# Mutating a minibinder against a Herbaspirillum cofactor biosynthesis protein

A tyrosine on one of the target's strands offers two kinds of contact: an aromatic ring for nonpolar neighbours and a hydroxyl for hydrogen bonds. The target is a dinitrogenase iron-molybdenum cofactor biosynthesis domain-containing protein from Herbaspirillum, possibly a single domain of it, and the binder is an 85-residue miniprotein.

Target sequence: MAAGASFLTFCACSPGEAIPWLEEAERKGREEGGRTLADLIPRGQCYMLGIDGKPVGAYLLEQVGCEVFILAAAGRADIDLTAAIDQVVTFQAEGFESVAFRTIRPGLMKKSAALGYVRCGNVMRKRIAP

Starting binder: MIEFRARVSRAEVERAAARLKRAVGDPELDRFIDSLLRRIKSRSVFALVFPIWGYGNRRFADDPEKRARFEDALVAVQRELEQPQ

Every structure and outcome here comes from computational prediction, with no laboratory measurement behind it.

That tyrosine, the target's Tyr47, meets the binder's third and fourth helices, while the binder's N-terminal loop runs beside target residues 7 to 10. Each candidate mutates the template, meaning the best binder so far, and is compared with it.

## S44K

Binder Ser44, in a loop just before helix 3, hydrogen-bonds to the backbone of target Gln92. Lysine here is predicted to be harmful, and the template stays. The candidate has no reliable bound arrangement, perhaps because a long side chain cannot reproduce serine's short-range bond.

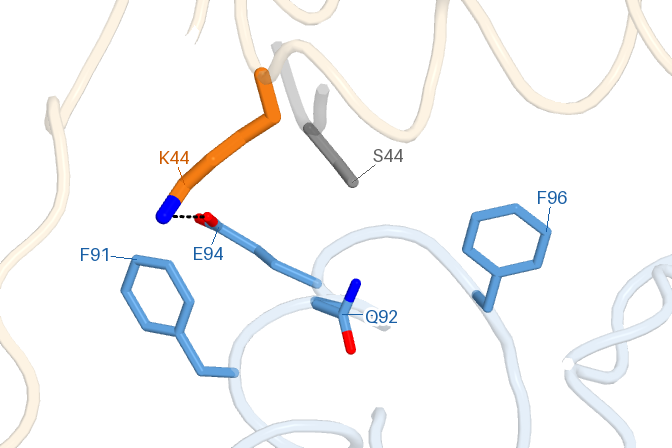
S44K near target Phe91, Gln92, Glu94 and Phe96, with the old side chain gray, the new one orange and target residues blue. Only one of the repeated predictions is pictured each time, with dashes for its possible hydrogen bonds; the text goes by what most predictions agree on, which may be fewer bonds.

## I2V

In the binder's N-terminal loop, Ile2 rests against target Gln87, Val88 and Phe91. Shortening it to valine is predicted to be harmless but brings no gain, so it is not kept. Val2 touches target Leu8 and Gln87, while binder Phe46 and Trp53 gain contacts that may offset the lost nonpolar ones.

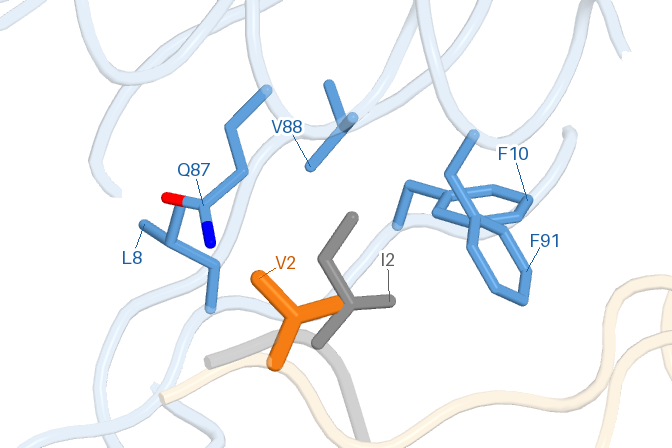
I2V with target Leu8, Phe10, Gln87, Val88 and Phe91.

## S44E

Glutamate now replaces binder Ser44, the partner of the target's Gln92 backbone. This candidate is a poorer predicted binder and is dropped. Its placement is uncertain too. Since both charges fare badly, the likelier problem is length, or the loss of the hydroxyl.

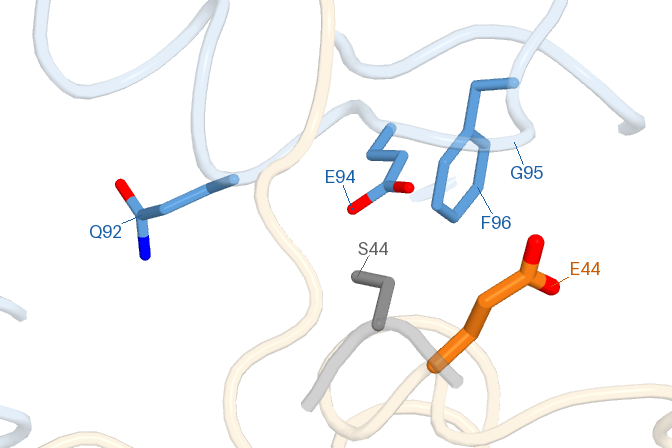
S44E laid onto the template's pose, beside target Gln92, Glu94 and Phe96.

## F46I

Binder Phe46, on helix 3, nestles among target Tyr47, Leu61, Val68 and Phe96. Isoleucine leaves predicted binding about the same, and the template keeps phenylalanine. Ile46 touches target Gln92 and Phe96, and binder Met1 loses its backbone bond to target Leu8. A branched hydrophobe seems adequate, though the contacts do not explain why these losses cost so little.

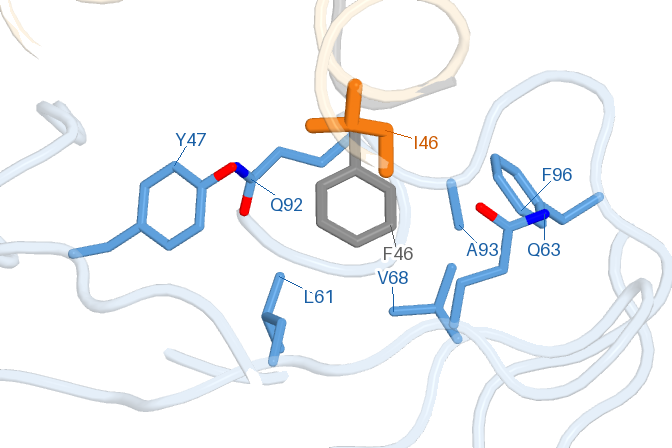
F46I among target Tyr47, Leu61, Val68, Gln92 and Phe96.

## Q78H

On helix 4, binder Gln78 lies against target Ala12 and Tyr47 and hydrogen-bonds to Gln45 and Tyr47. Histidine is predicted to diminish binding, so glutamine stays. No dependable complex emerges; a rigid ring probably cannot put its polar atoms where the flexible amide does.

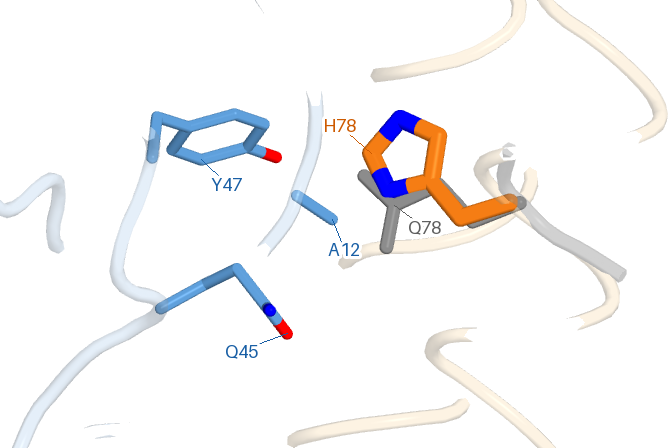
Q78H with target Ala12, Gln45 and Tyr47.

## Q78K

Lysine takes the place of the same Gln78, which bridges target Gln45 and Tyr47. The mutation is predicted to be harmful and is discarded. Again the binder's position is unresolved. Lysine is flexible but only donates hydrogen bonds, suggesting that the site prefers an amide's geometry and its ability to both donate and accept.

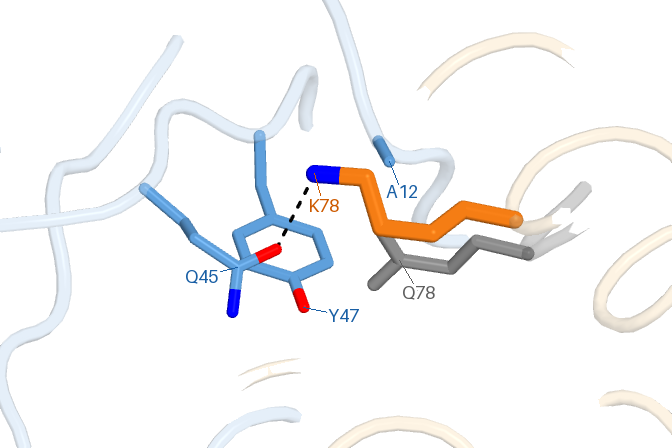
Q78K with target Ala12, Gln45 and Tyr47.

## E3G and F4R

Binder Glu3 touches target Phe7 and pairs with the backbone of Leu8, while binder Phe4 lies against target Thr9 and Phe10. Together, the mutations are predicted to boost binding, and both enter the template. Gly3 keeps the backbone pairing. Arg4 retains its predecessor's contacts and adds a hydrogen bond to the target's Phe10 backbone. That bond may help secure the loop, but neither mutation is tested alone.

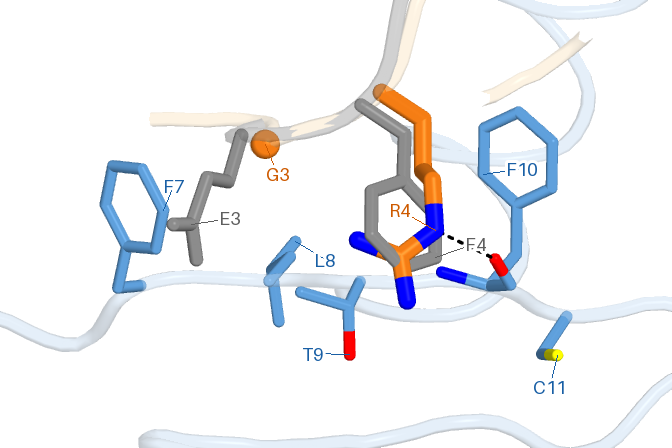
E3G and F4R along target Phe7, Leu8, Thr9, Phe10 and Cys11.

## I2F and A6I

In the new template, binder Ile2 touches target Phe10 and Phe91, and Ala6, in the same loop, also touches Phe91. Enlarging both makes little predicted difference, and neither is adopted. Phe2 reaches target Leu8, Gln87, Val88 and Phe91, while Ile6 meets Phe91 and Glu94. However, binder Gly3 loses its bond to target Leu8 and Arg4 leaves target Thr9, possibly cancelling the added burial.

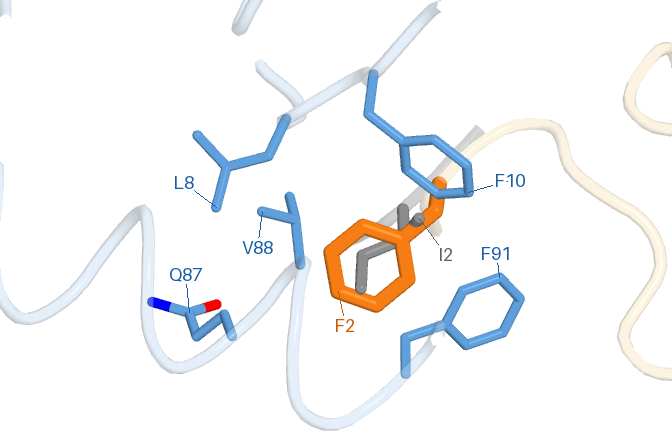
I2F with target Leu8, Phe10, Gln87, Val88 and Phe91.

## F50Q

Binder Phe50, on helix 3, covers target Gln45, Glu62 and Gln63. Glutamine is predicted to be harmless, without improving on the template, which stays. Gln50 still contacts Glu62 and Gln63, so this polar patch appears not to need an aromatic ring.

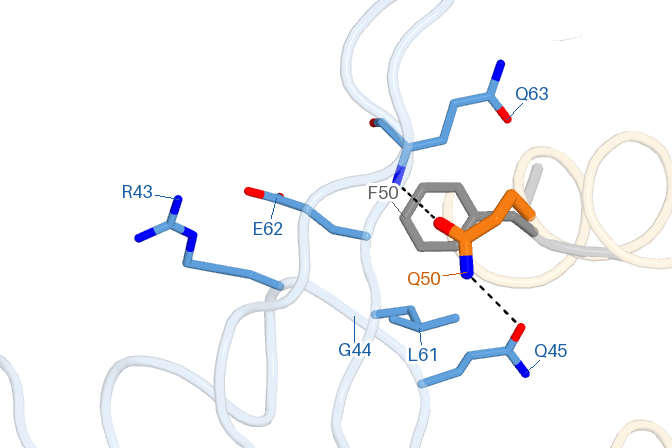
F50Q near target Gln45, Glu62 and Gln63.

## A6T

Binder Ala6, whose methyl group touches target Phe91, becomes threonine. The result is a far better predicted binder and the new template. Thr6 keeps Phe91, reaches target Gln92 and hydrogen-bonds to Glu94. Its methyl and hydroxyl plausibly suit this boundary between aromatic and polar surface; the earlier isoleucine also reached Glu94 but had no hydroxyl to offer.

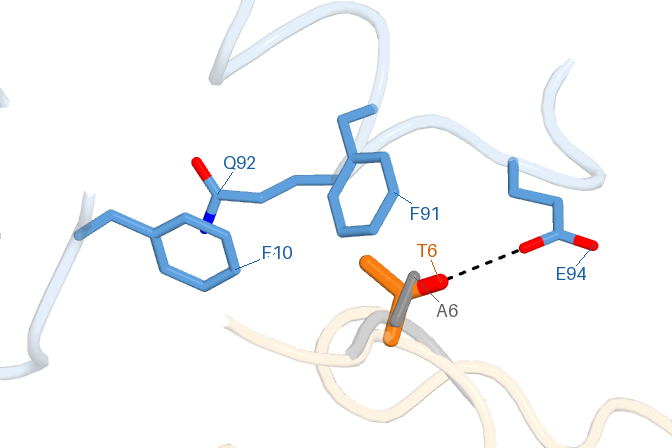
A6T with target Phe10, Phe91, Gln92 and Glu94.

## F50K and E82F

Binder Phe50 lies over target Gln45, Glu62 and Gln63. Glu82, on helix 4, touches target Phe10 and hydrogen-bonds to the backbone of Ala12. This pair is predicted to be very harmful and is rejected. The candidate finds no convincing placement. Phenylalanine cannot make glutamate's hydrogen bond, but Lys50 may share the blame.

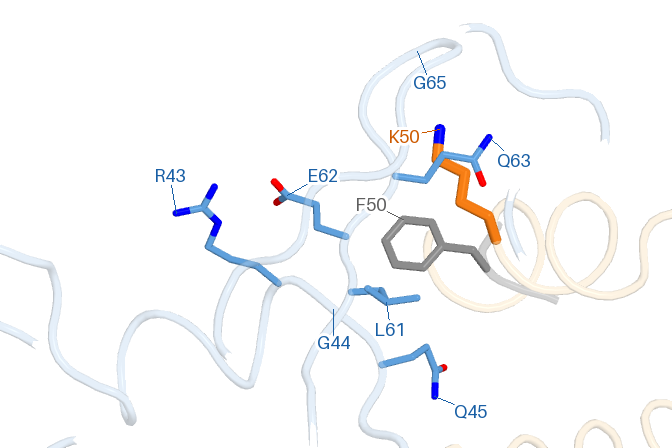
F50K near target Gln45, Glu62 and Gln63.

## I2M and A47W

Binder Ile2 now contacts target Phe10, Val88 and Phe91, while Ala47, on helix 3, touches target Phe96. Predicted binding diminishes sharply with the two mutations, so the template stands. Met2 touches only target Phe7, and Trp47 meets Cys66 and Phe96. Binder Met1 and Gly3 lose their backbone bonds to the target. Either the flexible methionine or the bulky tryptophan could be displacing the loop.

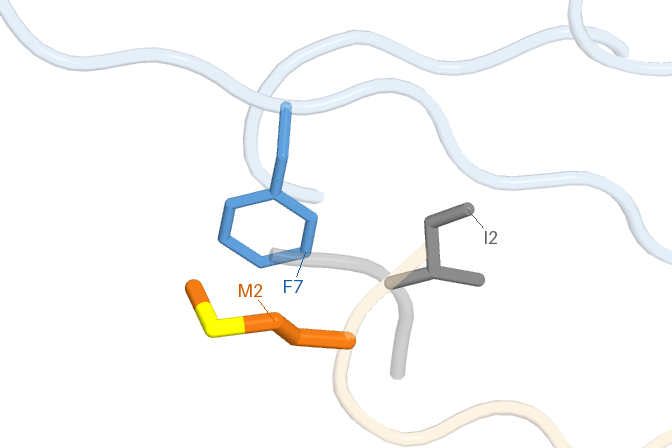
I2M beside target Phe7, with the template laid onto the candidate's pose.

## I2F

Phenylalanine alone replaces binder Ile2, the neighbour of target Phe10, Val88 and Phe91. This is a much poorer predicted binder, and isoleucine stays. Phe2 contacts target Leu8, Gln87, Val88 and Phe91 but not Phe10. Backbone bonds from binder Met1 to target Ser6 and from Gly3 to target Leu8 disappear, as does Arg4's contact with target Thr9. In this template, the ring seems to fit at the expense of the loop's pairing.

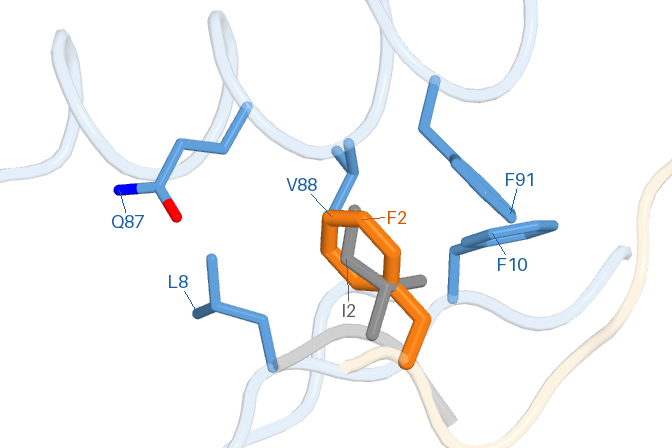
I2F with target Leu8, Phe10, Gln87, Val88 and Phe91.

## V49K and E82R

Binder Val49, on helix 3, only grazes target Gln45, whereas Glu82 touches target Phe10 and bonds to the Ala12 backbone. The two basic replacements are predicted to diminish binding greatly and are not retained. No trustworthy bound structure results. Reversing the charge at 82 is a plausible cause, though this pair cannot separate it from the effect of Lys49.

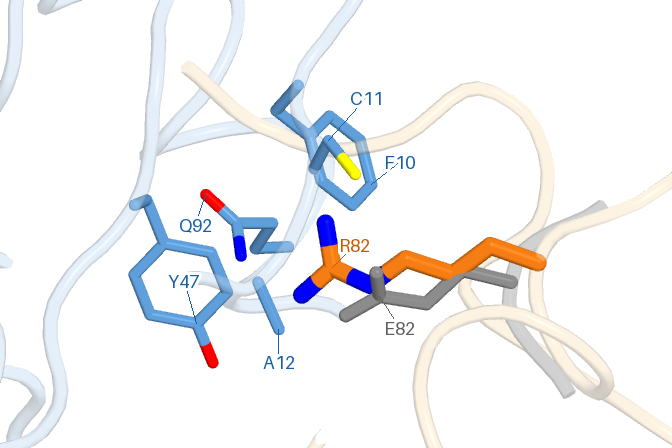
E82R laid onto the template's pose, near target Phe10, Cys11, Ala12 and Tyr47.

## V49G

Binder Val49, at the fringe of target Gln45, loses its side chain. The mutation is predicted to be helpful and joins the template. Gly49 itself makes little contact, but binder Trp53 gains target Pro15 and a hydrogen bond to the Gly44 backbone, and Glu82 gains target Cys11. Removing bulk may let the helices settle differently. The gain comes although binder Thr6 loses target Gln92 and both Thr6 and Arg7 lose their bonds to target Glu94, so those bonds appear dispensable here.

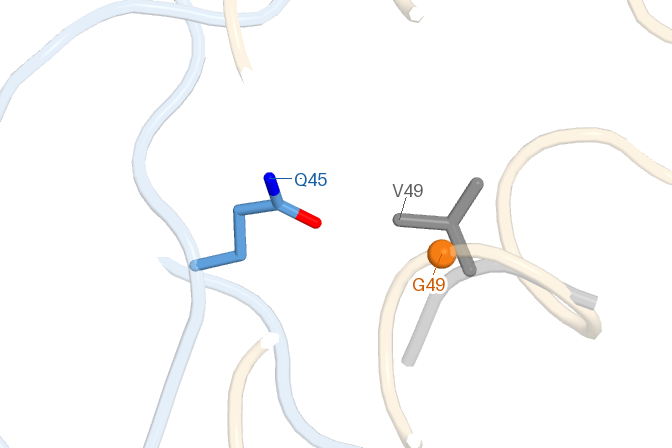
V49G beside target Gln45.

## F46G

Binder Phe46 now sits among target Tyr47, Leu61, Glu62, Gln63, Val68 and Phe96. Glycine makes a far poorer predicted binder, and the template is unchanged. The binder has no well-defined position. Given that isoleucine was tolerated earlier, this pocket probably needs hydrophobic bulk more than aromaticity.

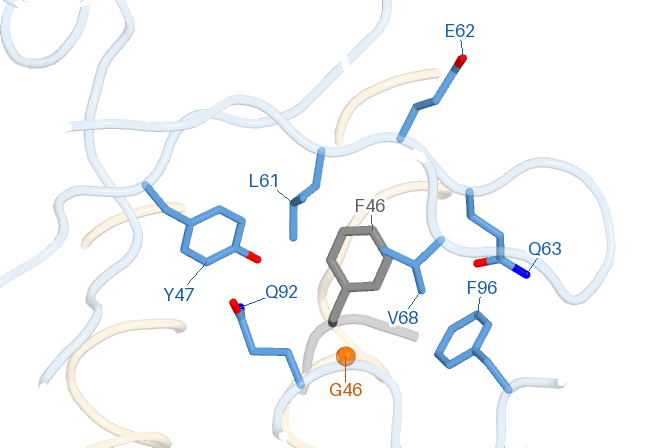
F46G laid onto the template's pose, among target Tyr47, Leu61, Val68 and Phe96.

## E82R

Binder Glu82, which touches target Phe10 and Cys11 and bonds to the Ala12 backbone, is changed to arginine alone. This is predicted to be very harmful, so glutamate remains. The complex cannot be modelled with confidence. A carboxylate can accept a hydrogen bond from a backbone NH and arginine's side chain cannot, which may also account for the earlier candidate carrying Arg82.

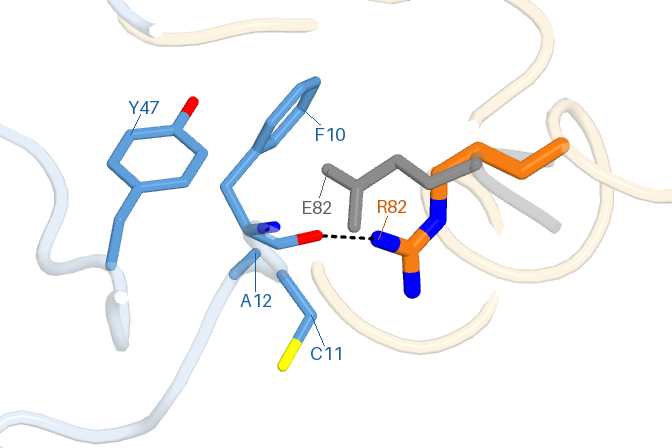
E82R with target Phe10, Cys11, Ala12 and Tyr47.

## R4V and E82A

Binder Arg4 lies along target Thr9 and Phe10 and bonds to the Phe10 backbone; Glu82 bonds to the nearby Ala12 backbone. Shrinking both is predicted to diminish binding severely, and the pair is set aside. Val4 touches target Phe10 and Phe91, Ala82 makes no lasting contact, and binder Phe46 and Trp53 lose some partners. Removing the side-chain bonds to this strand likely loosens the interface, though each mutation's share is unknown.

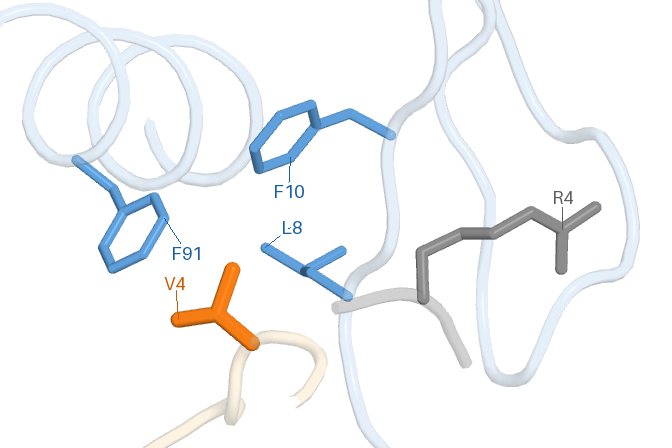
R4V near target Leu8, Phe10 and Phe91, with the template laid onto the candidate's pose.

## I2F and F50Q

Binder Ile2 currently touches target Phe10 and Phe91, and Phe50 touches target Glu62 and Gln63. The combination is a better predicted binder and becomes the template.

Phe2 now keeps target Phe10 while reaching Leu8, Gln87, Val88 and Phe91, and its backbone bonds to Thr9. Gln50 hydrogen-bonds to target Gln45 and the backbones of Arg43 and Gln63. Binder Phe46 also gains target Gln45. These additions apparently outweigh the loss of the Met1 and Gly3 bonds to target Leu8. Neither mutation helped alone in earlier templates, so the benefit may depend on their pairing, on Gly49, or on both.

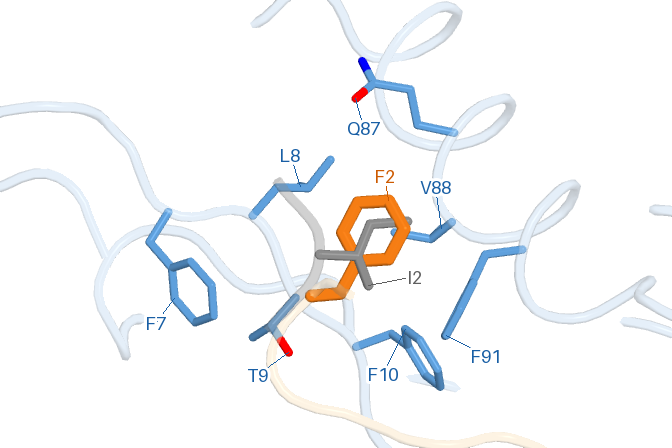
I2F with target Leu8, Thr9, Phe10, Gln87, Val88 and Phe91.

## The design with I2F, E3G, F4R, A6T, V49G and F50Q

This last template is the best overall, a far better predicted binder than the start, with a confidently modelled interface.

Final binder: MFGRRTRVSRAEVERAAARLKRAVGDPELDRFIDSLLRRIKSRSVFALGQPIWGYGNRRFADDPEKRARFEDALVAVQRELEQPQ

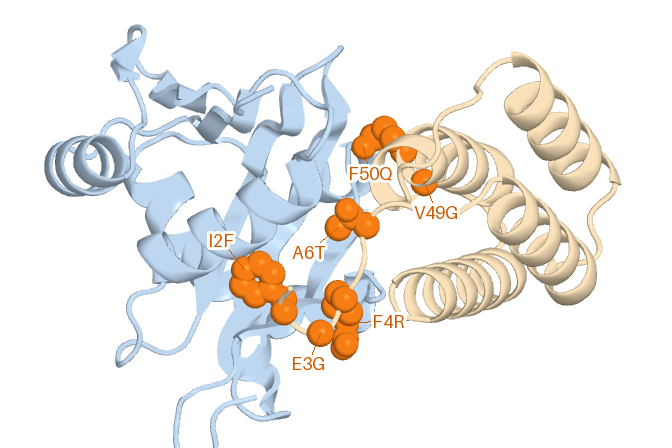
The final complex, with the target pale blue, the binder pale orange and side chains that differ from the start as orange spheres.

## What the target wants from a binder

The predictions favor a substantial hydrophobe at binder position 46, facing target Tyr47, Leu61, Val68 and Phe96. Around it they favor specific polar groups: serine at 44, glutamine at 78 for target Gln45, and glutamate at 82 for the target's Ala12 backbone. Position 49 does best as glycine among the residues tried, and glutamine at 50 suits the polar patch at target Gln45, Glu62 and Gln63.

In the N-terminal loop, they favor threonine at 6 beside target Phe91, and arginine at 4, introduced with Gly3, against the target's Phe10 backbone. Position 2 suits a hydrophobe, but phenylalanine there improves predicted binding only in the design that also has Gly49 and Gln50.

They argue against long charged residues at 44, histidine or lysine at 78, an empty pocket at 46, and giving up the carboxylate at 82. Extra bulk that disturbs the loop's backbone bonds is disfavored unless new contacts make up for them.